User: The target is a polyhydroxyalkanoic acid system family protein from Myxococcota.

Target sequence: MKYSVKHGLADTSRVRLVVEKAYSAYEERLRDYRPSIDWTGDQQAKIGFTVMSQSVSAELEFDEQELRIDGKVPFLFRPFQGKIESVLGREMDKWLEKARNGEI

Starting nanobody, numbered sequentially along the chain: QVQLVESGGGLVQAGGSLRLSCAASGSTVTPDVMGWYRQAPGKQRDFLAVINSVGETKYADSVKGRFTISRDNAKNTAYLQMNSLKVEDTAVYYCAAIYIGYTISLYWGQGTQVTVSS

Here is the predicted structure of the unmutated complex.
Amino acid sequence: MKYSVKHGLADTSRVRLVVEKAYSAYEERLRDYRPSIDWTGDQQAKIGFTVMSQSVSAELEFDEQELRIDGKVPFLFRPFQGKIESVLGREMDKWLEKARNGEI
Amino acid sequence: QVQLVESGGGLVQAGGSLRLSCAASGSTVTPDVMGWYRQAPGKQRDFLAVINSVGETKYADSVKGRFTISRDNAKNTAYLQMNSLKVEDTAVYYCAAIYIGYTISLYWGQGTQVTVSS
């Protein structure tokens, strides 16, 4: 599962703020999925969830132009990977648009 | 409104069998993934088994060989066949279902009590 977008933000500190704000919003709403974020560098993070006791992880990274997410879909969810990618894409586009509009 | 209703719980002697059912209602769409969990008093909810809409399954090690999950997509129902029951299997058993569409939605049933006596 992969997502990549030109984020359209002024710098990488703005991108990091978007990621942190999105995570905070989802952390409360999705507590039952045990969300986690582990910043492995200033511009890299590992994000985790547990869905029906299946561990889901994704690596997120960004630079001056792009934000990229690379995740592993558990075996049982692979038939639905396209739907999952669509959900991820819509959520990330929503957050980036908020940032571009100055809403965060 | 999606609702999950478990049935088939009750009192059974150790070594016995029970078959639980979980019927999903309130949607014409078949759940993409269904699963069974249990919670004993004072413990966290434990994973038991999960099945996707194409019939692929995964089990917790503690129940492999004794429990079998299955589903009937036409009835939007999942089943848990529980054999060789032990006193340790005493718990409230919960069904869960995931629907993956425009959003991803997780639903839980209200639970059914299973009590295994020696």

Advisor: All structures and binding effects here are computed, and would need testing in the laboratory.

User: The first step is Ile98Glu, in the binder's CDR3. What happens?

Advisor: The modelled interaction gets weaker, so the starting design remains the running best. Ile98 lies against the target's Met52 and Phe77. With glutamate, the binder adopts a different pose, in which Glu98 meets target Pro74, Phe75 and Leu76 and hydrogen-bonds to the backbone of the last two. A charge is probably hard to accommodate in the original hydrophobic site.

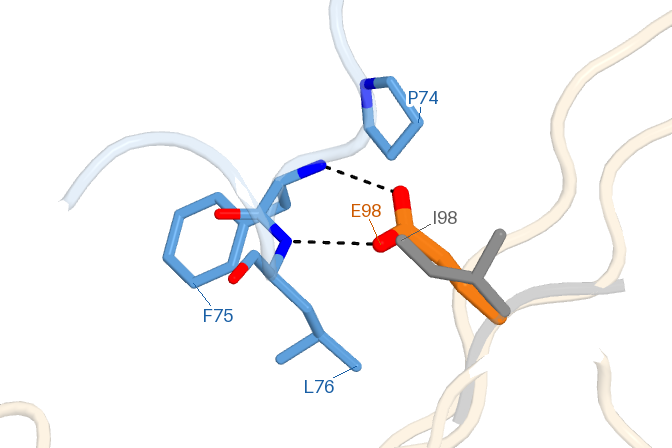
Ile98Glu near target Pro74, Phe75 and Leu76, with the old binder laid onto the new pose, the old side chain gray, the new one orange and target residues blue. Throughout, dashed lines are the polar contacts of just the one model drawn; the discussion ignores those that don't recur across predictions.

User: What about Asp32Pro, in CDR1?

Advisor: The prediction is essentially unchanged, and the replacement is not kept. Proline preserves the contact with target Phe80 but gives up the salt bridge to target Lys83. Elsewhere, some contacts fade, while binder Ile104 and Leu106 gain target Ile84 and Met52, respectively. The salt bridge may be dispensable, or the gains may offset it.

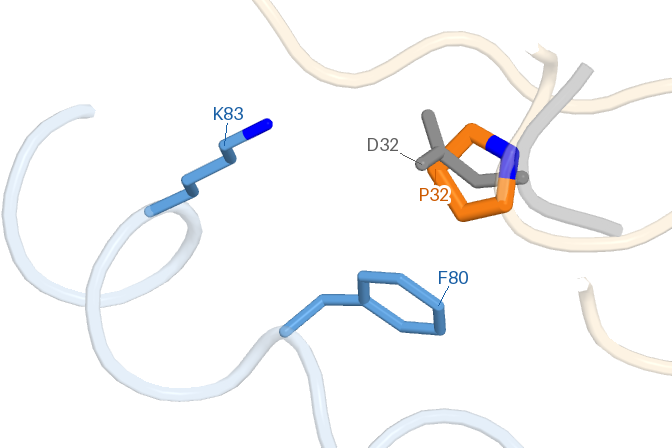
Asp32Pro beside target Phe80 and Lys83.

User: How does Ile98Val compare?

Advisor: It performs about equally in silico, so Ile98 stays. Valine, one carbon shorter, still touches target Met52 but no longer reaches target Phe77. This suggests that a compact hydrophobic side chain against the methionine is enough here.

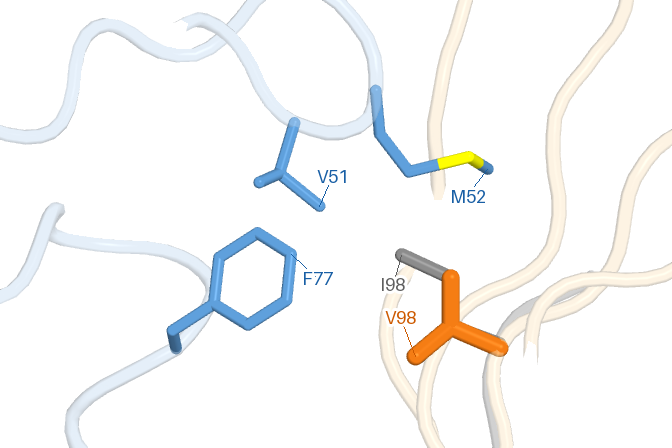
Ile98Val with target Val51, Met52 and Phe77.

User: And Leu106Arg, further along CDR3?

Advisor: It is predicted to destabilize the complex and is dropped. Like leucine, arginine rests on target Tyr33, and it adds a salt bridge to target Asp32. However, binder Ile98 and Ile100 lose target Phe77, and binder Ile104 loses target Val87. The new charge pair apparently fails to repay that lost hydrophobic packing.

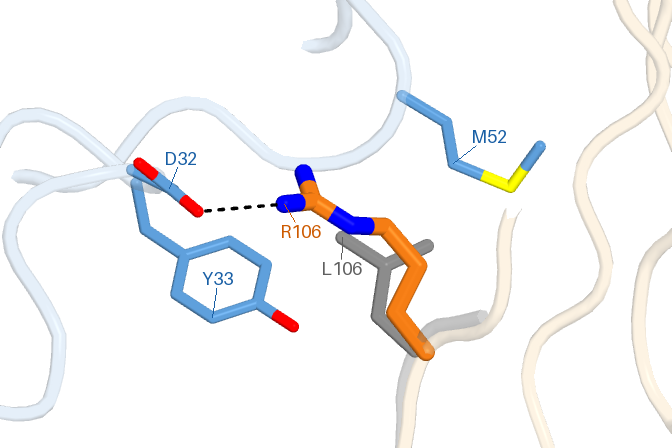
Leu106Arg with target Asp32, Tyr33 and Met52.

User: What does Asp32Leu do to the binder?

Advisor: This variant underperforms in silico, leaving the running best as it is. Leucine keeps target Phe80 and forfeits the salt bridge to target Lys83. Binder Val50 also loses target Met52, while binder Ile100 loses target Phe77 and its backbone hydrogen bond to Lys83. Since proline is tolerated without the salt bridge, leucine's greater bulk is the likelier problem.

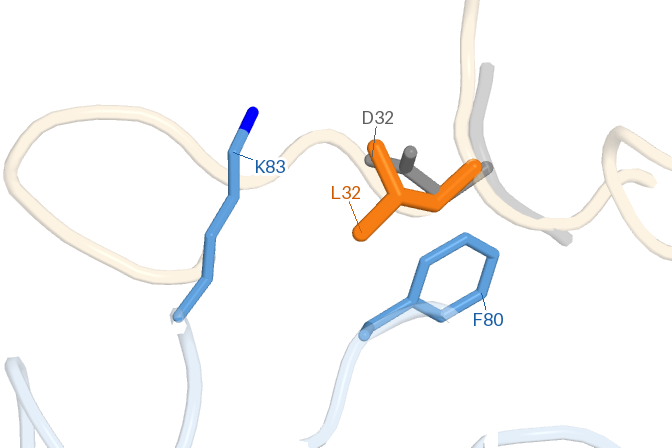
Asp32Leu next to target Phe80 and Lys83.

User: Next is Thr103Leu, in CDR3. How does it fare?

Advisor: The modelled interaction weakens, so threonine is retained. Thr103 only grazes the target's Val87 and Arg90, and leucine makes no consistent target contact. Binder Ile100 also slips off target Phe77. An indirect effect on the loop's shape is possible, but the contacts do not settle it.

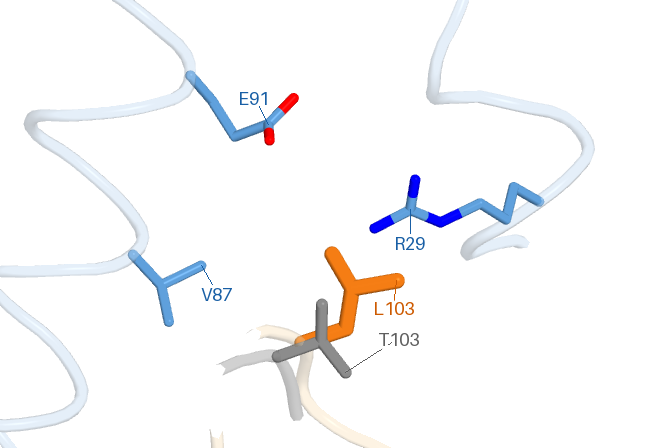
Thr103Leu with target Arg29, Val87 and Glu91.

User: What follows from Ala96Pro, at the base of CDR3?

Advisor: The replacement is predicted to stabilize the complex, and this design becomes the running best. Alanine hardly reaches target Met52, whereas the proline ring packs against it. Proline probably fills a small gap and may also stiffen the loop's base. The gain comes even though target Lys83 loses both its salt bridge with binder Asp32 and its hydrogen bond to the backbone of binder Ile100.

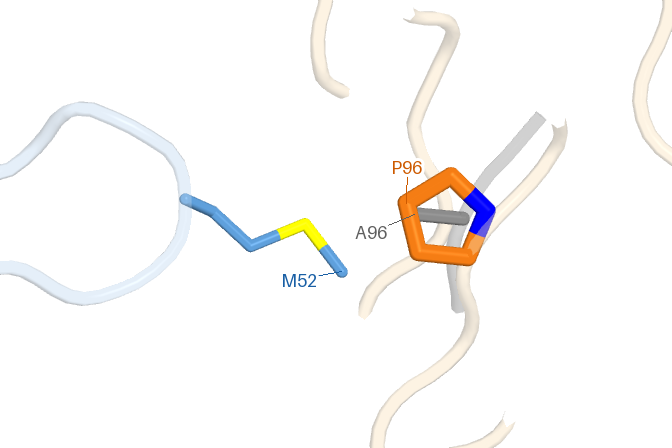
Ala96Pro beside target Met52.

User: How about Tyr102Ile, in the middle of CDR3?

Advisor: It underperforms the running best in silico and is set aside. Tyr102 both packs against target Arg90 and hydrogen-bonds to it through the backbone. Isoleucine keeps only the hydrogen bond. A flat ring likely suits arginine's planar guanidinium group better than a branched aliphatic side chain does.

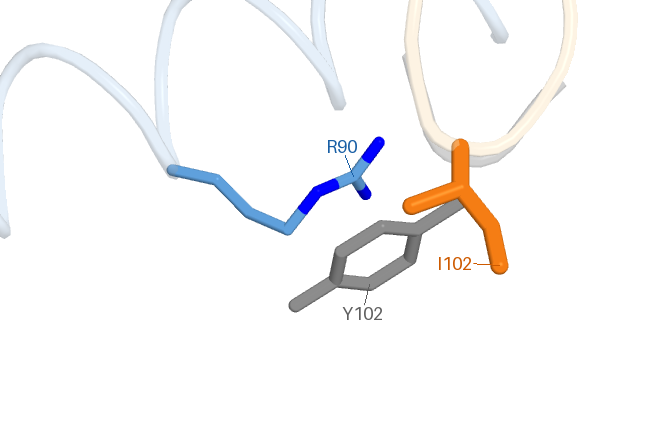
Tyr102Ile beside target Arg90.

User: What is the result of Asp32Tyr in the binder?

Advisor: The modelled interaction gets much weaker, so aspartate stays. In the running best, binder Asp32 touches only target Phe80. Tyrosine adds target Lys83, but binder Ile100 loses target Phe77. With proline neutral, leucine unfavorable and tyrosine strongly so in the predictions, this position seems to have little room for bulk.

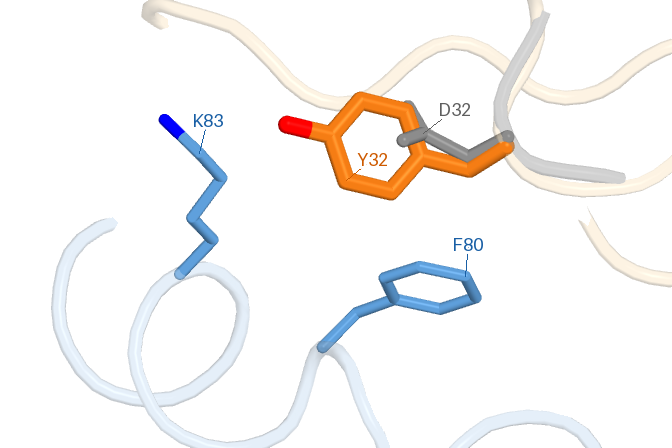
Asp32Tyr with target Phe80 and Lys83.

User: Does Thr57Val, in CDR2, change anything?

Advisor: The computed outcome is about level, and the replacement is not carried forward. These similarly shaped residues both just brush target Leu76, so exchanging a hydroxyl for a methyl at this edge of the interface seems to matter little.

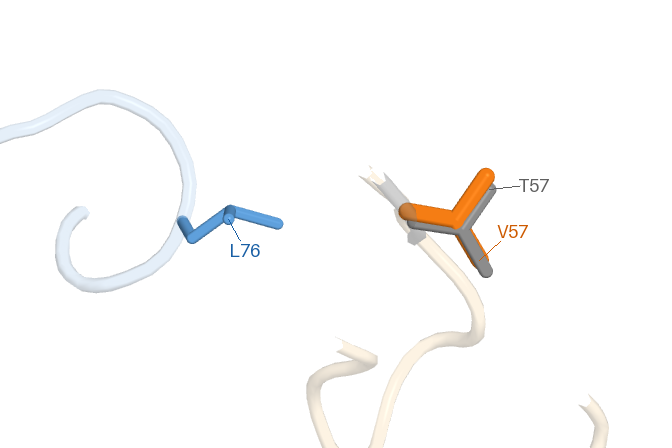
Thr57Val near target Leu76.

User: And Asn52Ile, also in CDR2?

Advisor: The modelled interaction gets stronger, making this the running best, with Pro96 retained. Asparagine touches target Phe80 and hydrogen-bonds to the backbone of target Leu76. Isoleucine gives up that bond but nestles against the target's Leu76, Phe77, Pro79 and Phe80. Such a nonpolar patch plausibly rewards hydrophobic coverage more than a single polar link.

The surroundings shift too. Binder Val33, Tyr37 and Lys58 gain target Phe80, Met52 and Leu76, respectively. Binder Ile98 and Ile100 let go of target Phe77, and Ile100 also leaves target Ile84.

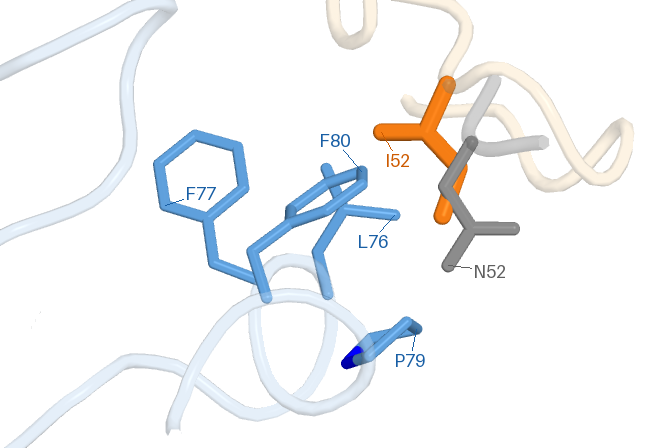
Asn52Ile with target Leu76, Phe77, Pro79 and Phe80.

User: What does Leu106Phe do?

Advisor: It outperforms the running best in silico and takes its place, joining Pro96 and Ile52 in the binder. Leucine and phenylalanine both contact the target's Leu30 and Tyr33, and binder Lys58 loses target Leu76, so no new partner explains the gain. The broader aromatic face may simply fit the same two residues more fully.

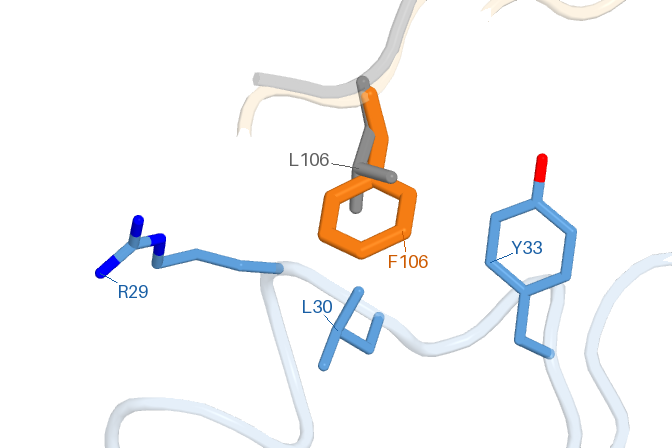
Leu106Phe with target Arg29, Leu30 and Tyr33.

User: How does Val54Phe, in CDR2, turn out?

Advisor: Predicted stability is much the same, so valine stays. Val54 only skims target Pro79. Phenylalanine packs against both Pro79 and target Phe80, but binder Ile52 loses Pro79. The ring may largely be taking over surface that its neighbor already covers.

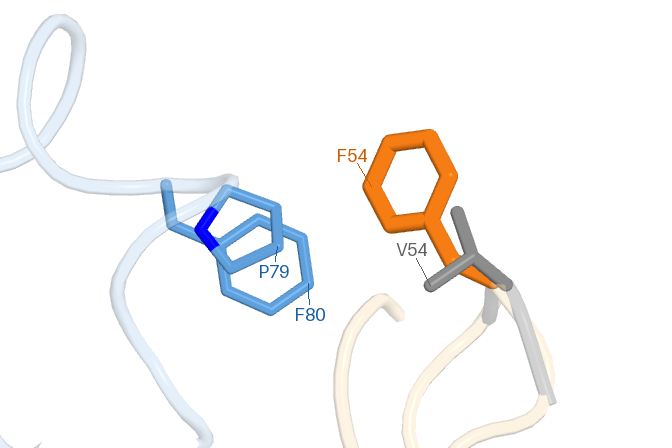
Val54Phe beside target Pro79 and Phe80.

User: What about Tyr102His?

Advisor: The modelled interaction holds roughly steady, and the running best keeps tyrosine. Histidine preserves both the backbone hydrogen bond and the packing with target Arg90. Set beside the isoleucine result, this supports the idea that a flat ring is what counts here.

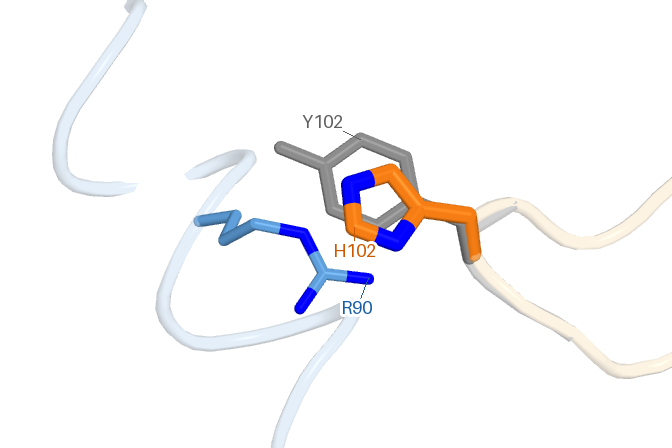
Tyr102His beside target Arg90.

User: And Gly35Met, at the end of CDR1?

Advisor: That is predicted to destabilize the complex, so glycine remains. Gly35 scarcely touches target Met52, and methionine makes only marginal contact with it and target Tyr33. Binder Val33 and Tyr37 lose Met52, and binder Ile52 loses target Phe77. Binder Arg45 gains a salt bridge to target Asp32, and binder Ile104 reaches target Ile84, but these do not compensate. Glycine probably leaves space that the target's methionine needs.

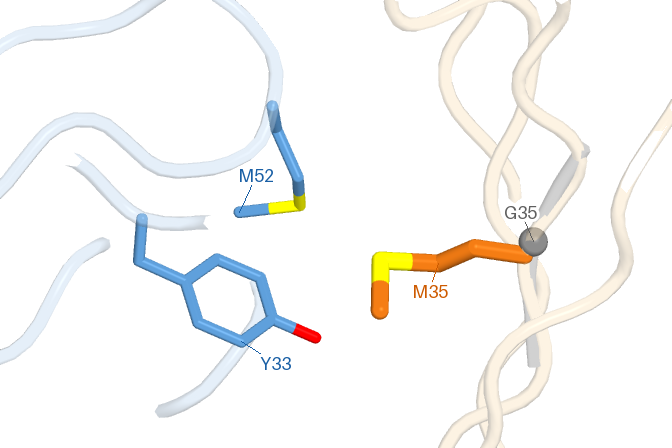
Gly35Met with target Tyr33 and Met52.

User: How does Phe106Asp compare?

Advisor: It underperforms in silico and is discarded. Aspartate still touches target Tyr33 and adds a hydrogen bond to it, but loses target Leu30. Binder Trp108 also loses its hydrogen bond to target Asp32 and its packing against Asp32 and Tyr33. Both charges tried at binder position 106 do poorly, which points to a preference for a hydrophobic side chain.

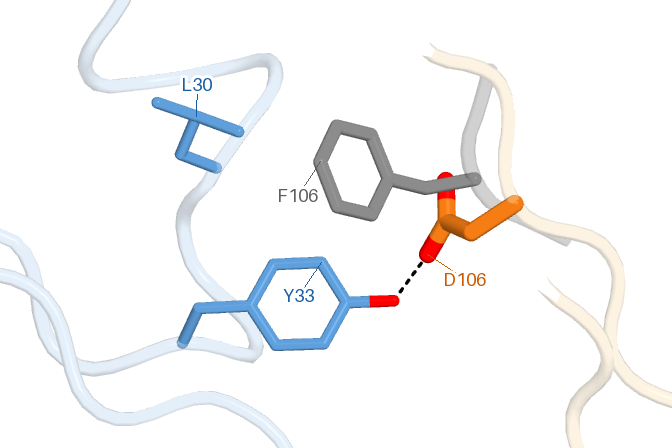
Phe106Asp with target Leu30 and Tyr33.

User: What happens with Pro96Tyr?

Advisor: A large destabilization of the complex is predicted, and proline is kept. Tyrosine still contacts target Met52 and adds packing and a hydrogen bond with target Tyr33. Yet binder Val33 and Ile98 lose Met52, and binder Ile52 loses target Phe77. A gap that suits proline is probably too small for tyrosine, which may push the surrounding surfaces apart.

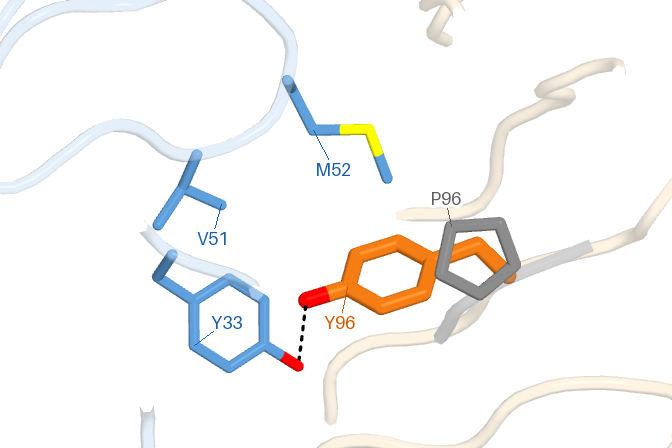
Pro96Tyr with target Tyr33, Val51 and Met52.

User: And Ile98Phe?

Advisor: The modelled interaction gets weaker, so isoleucine remains. In the running best, Ile98 touches only target Met52, while phenylalanine also reaches target Tyr33 and Val51. Binder Trp108 gains a hydrogen bond to Tyr33 but stops packing against target Asp32. The extra contacts do not explain the decline, though crowding might. Together with valine and glutamate, this suggests a site for modest, nonpolar side chains.

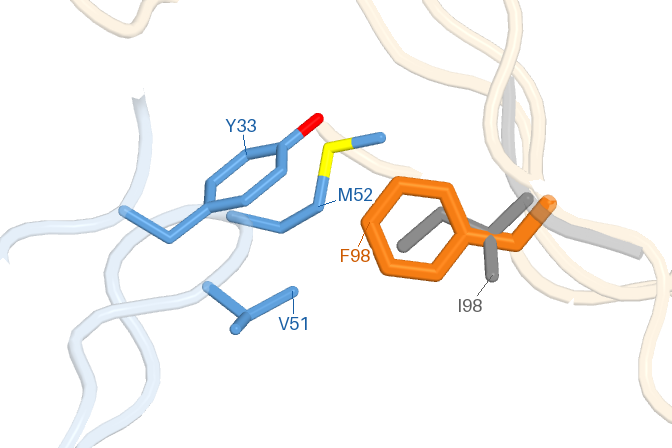
Ile98Phe with target Tyr33, Val51 and Met52.

User: What does Val54Thr do?

Advisor: It makes no real difference in silico and is not adopted. Valine's faint contact with target Pro79 disappears, and threonine has no steady partner on the target. With phenylalanine also neutral, this position appears tolerant.

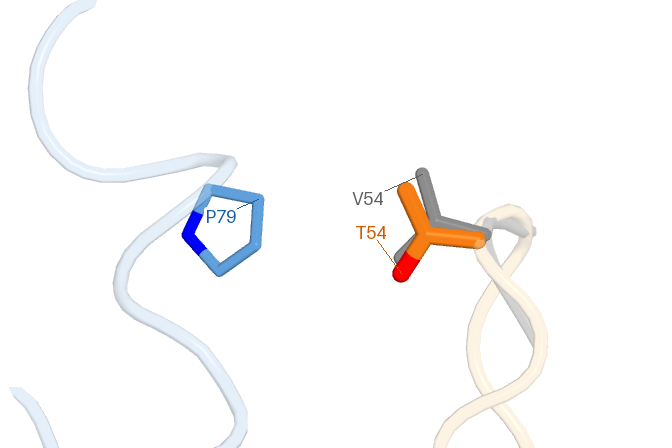
Val54Thr near target Pro79.

User: Which design is best overall?

Advisor: The one carrying Asn52Ile, Ala96Pro and Leu106Phe. It far outperforms the starting nanobody in silico, and its interface is predicted with confidence.

Final sequence: QVQLVESGGGLVQAGGSLRLSCAASGSTVTPDVMGWYRQAPGKQRDFLAVIISVGETKYADSVKGRFTISRDNAKNTAYLQMNSLKVEDTAVYYCPAIYIGYTISFYWGQGTQVTVSS

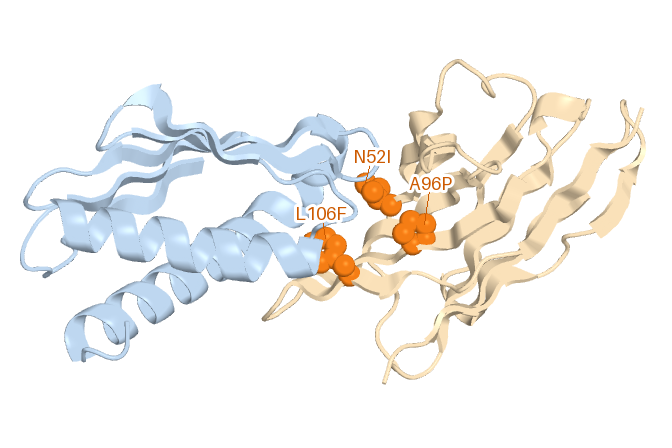
The final complex, with the target pale blue, the binder pale orange and the side chains that differ from the start as orange spheres.

User: What does this target want from a binder?

Advisor: The predictions favor closely fitted hydrophobic packing. The target's Met52 is surrounded by binder Val33, Tyr37, Phe47, Val50, Pro96 and Ile98. Around it, the models prefer glycine at binder position 35, proline at 96, and isoleucine or valine at 98.

The target patch of Leu76, Phe77, Pro79 and Phe80 favors a hydrophobic residue such as isoleucine at binder position 52. Target Leu30 and Tyr33 favor phenylalanine at 106, with binder Trp108 alongside on target Asp32 and Tyr33. Target Arg90 favors a flat ring at 102, tyrosine or histidine. Binder Ile100 on target Phe80 and Lys83, and binder Ile104 on target Val87, extend the packing, although neither is varied here.

In the binder, the predictions argue against bulky residues at 32, 35, 96 and 98, glutamate at 98, either charge at 106, and leucine at 103. Positions 54 and 57 seem indifferent to the replacements tried. In these models, a new salt bridge or hydrogen bond does not make up for disturbed hydrophobic packing.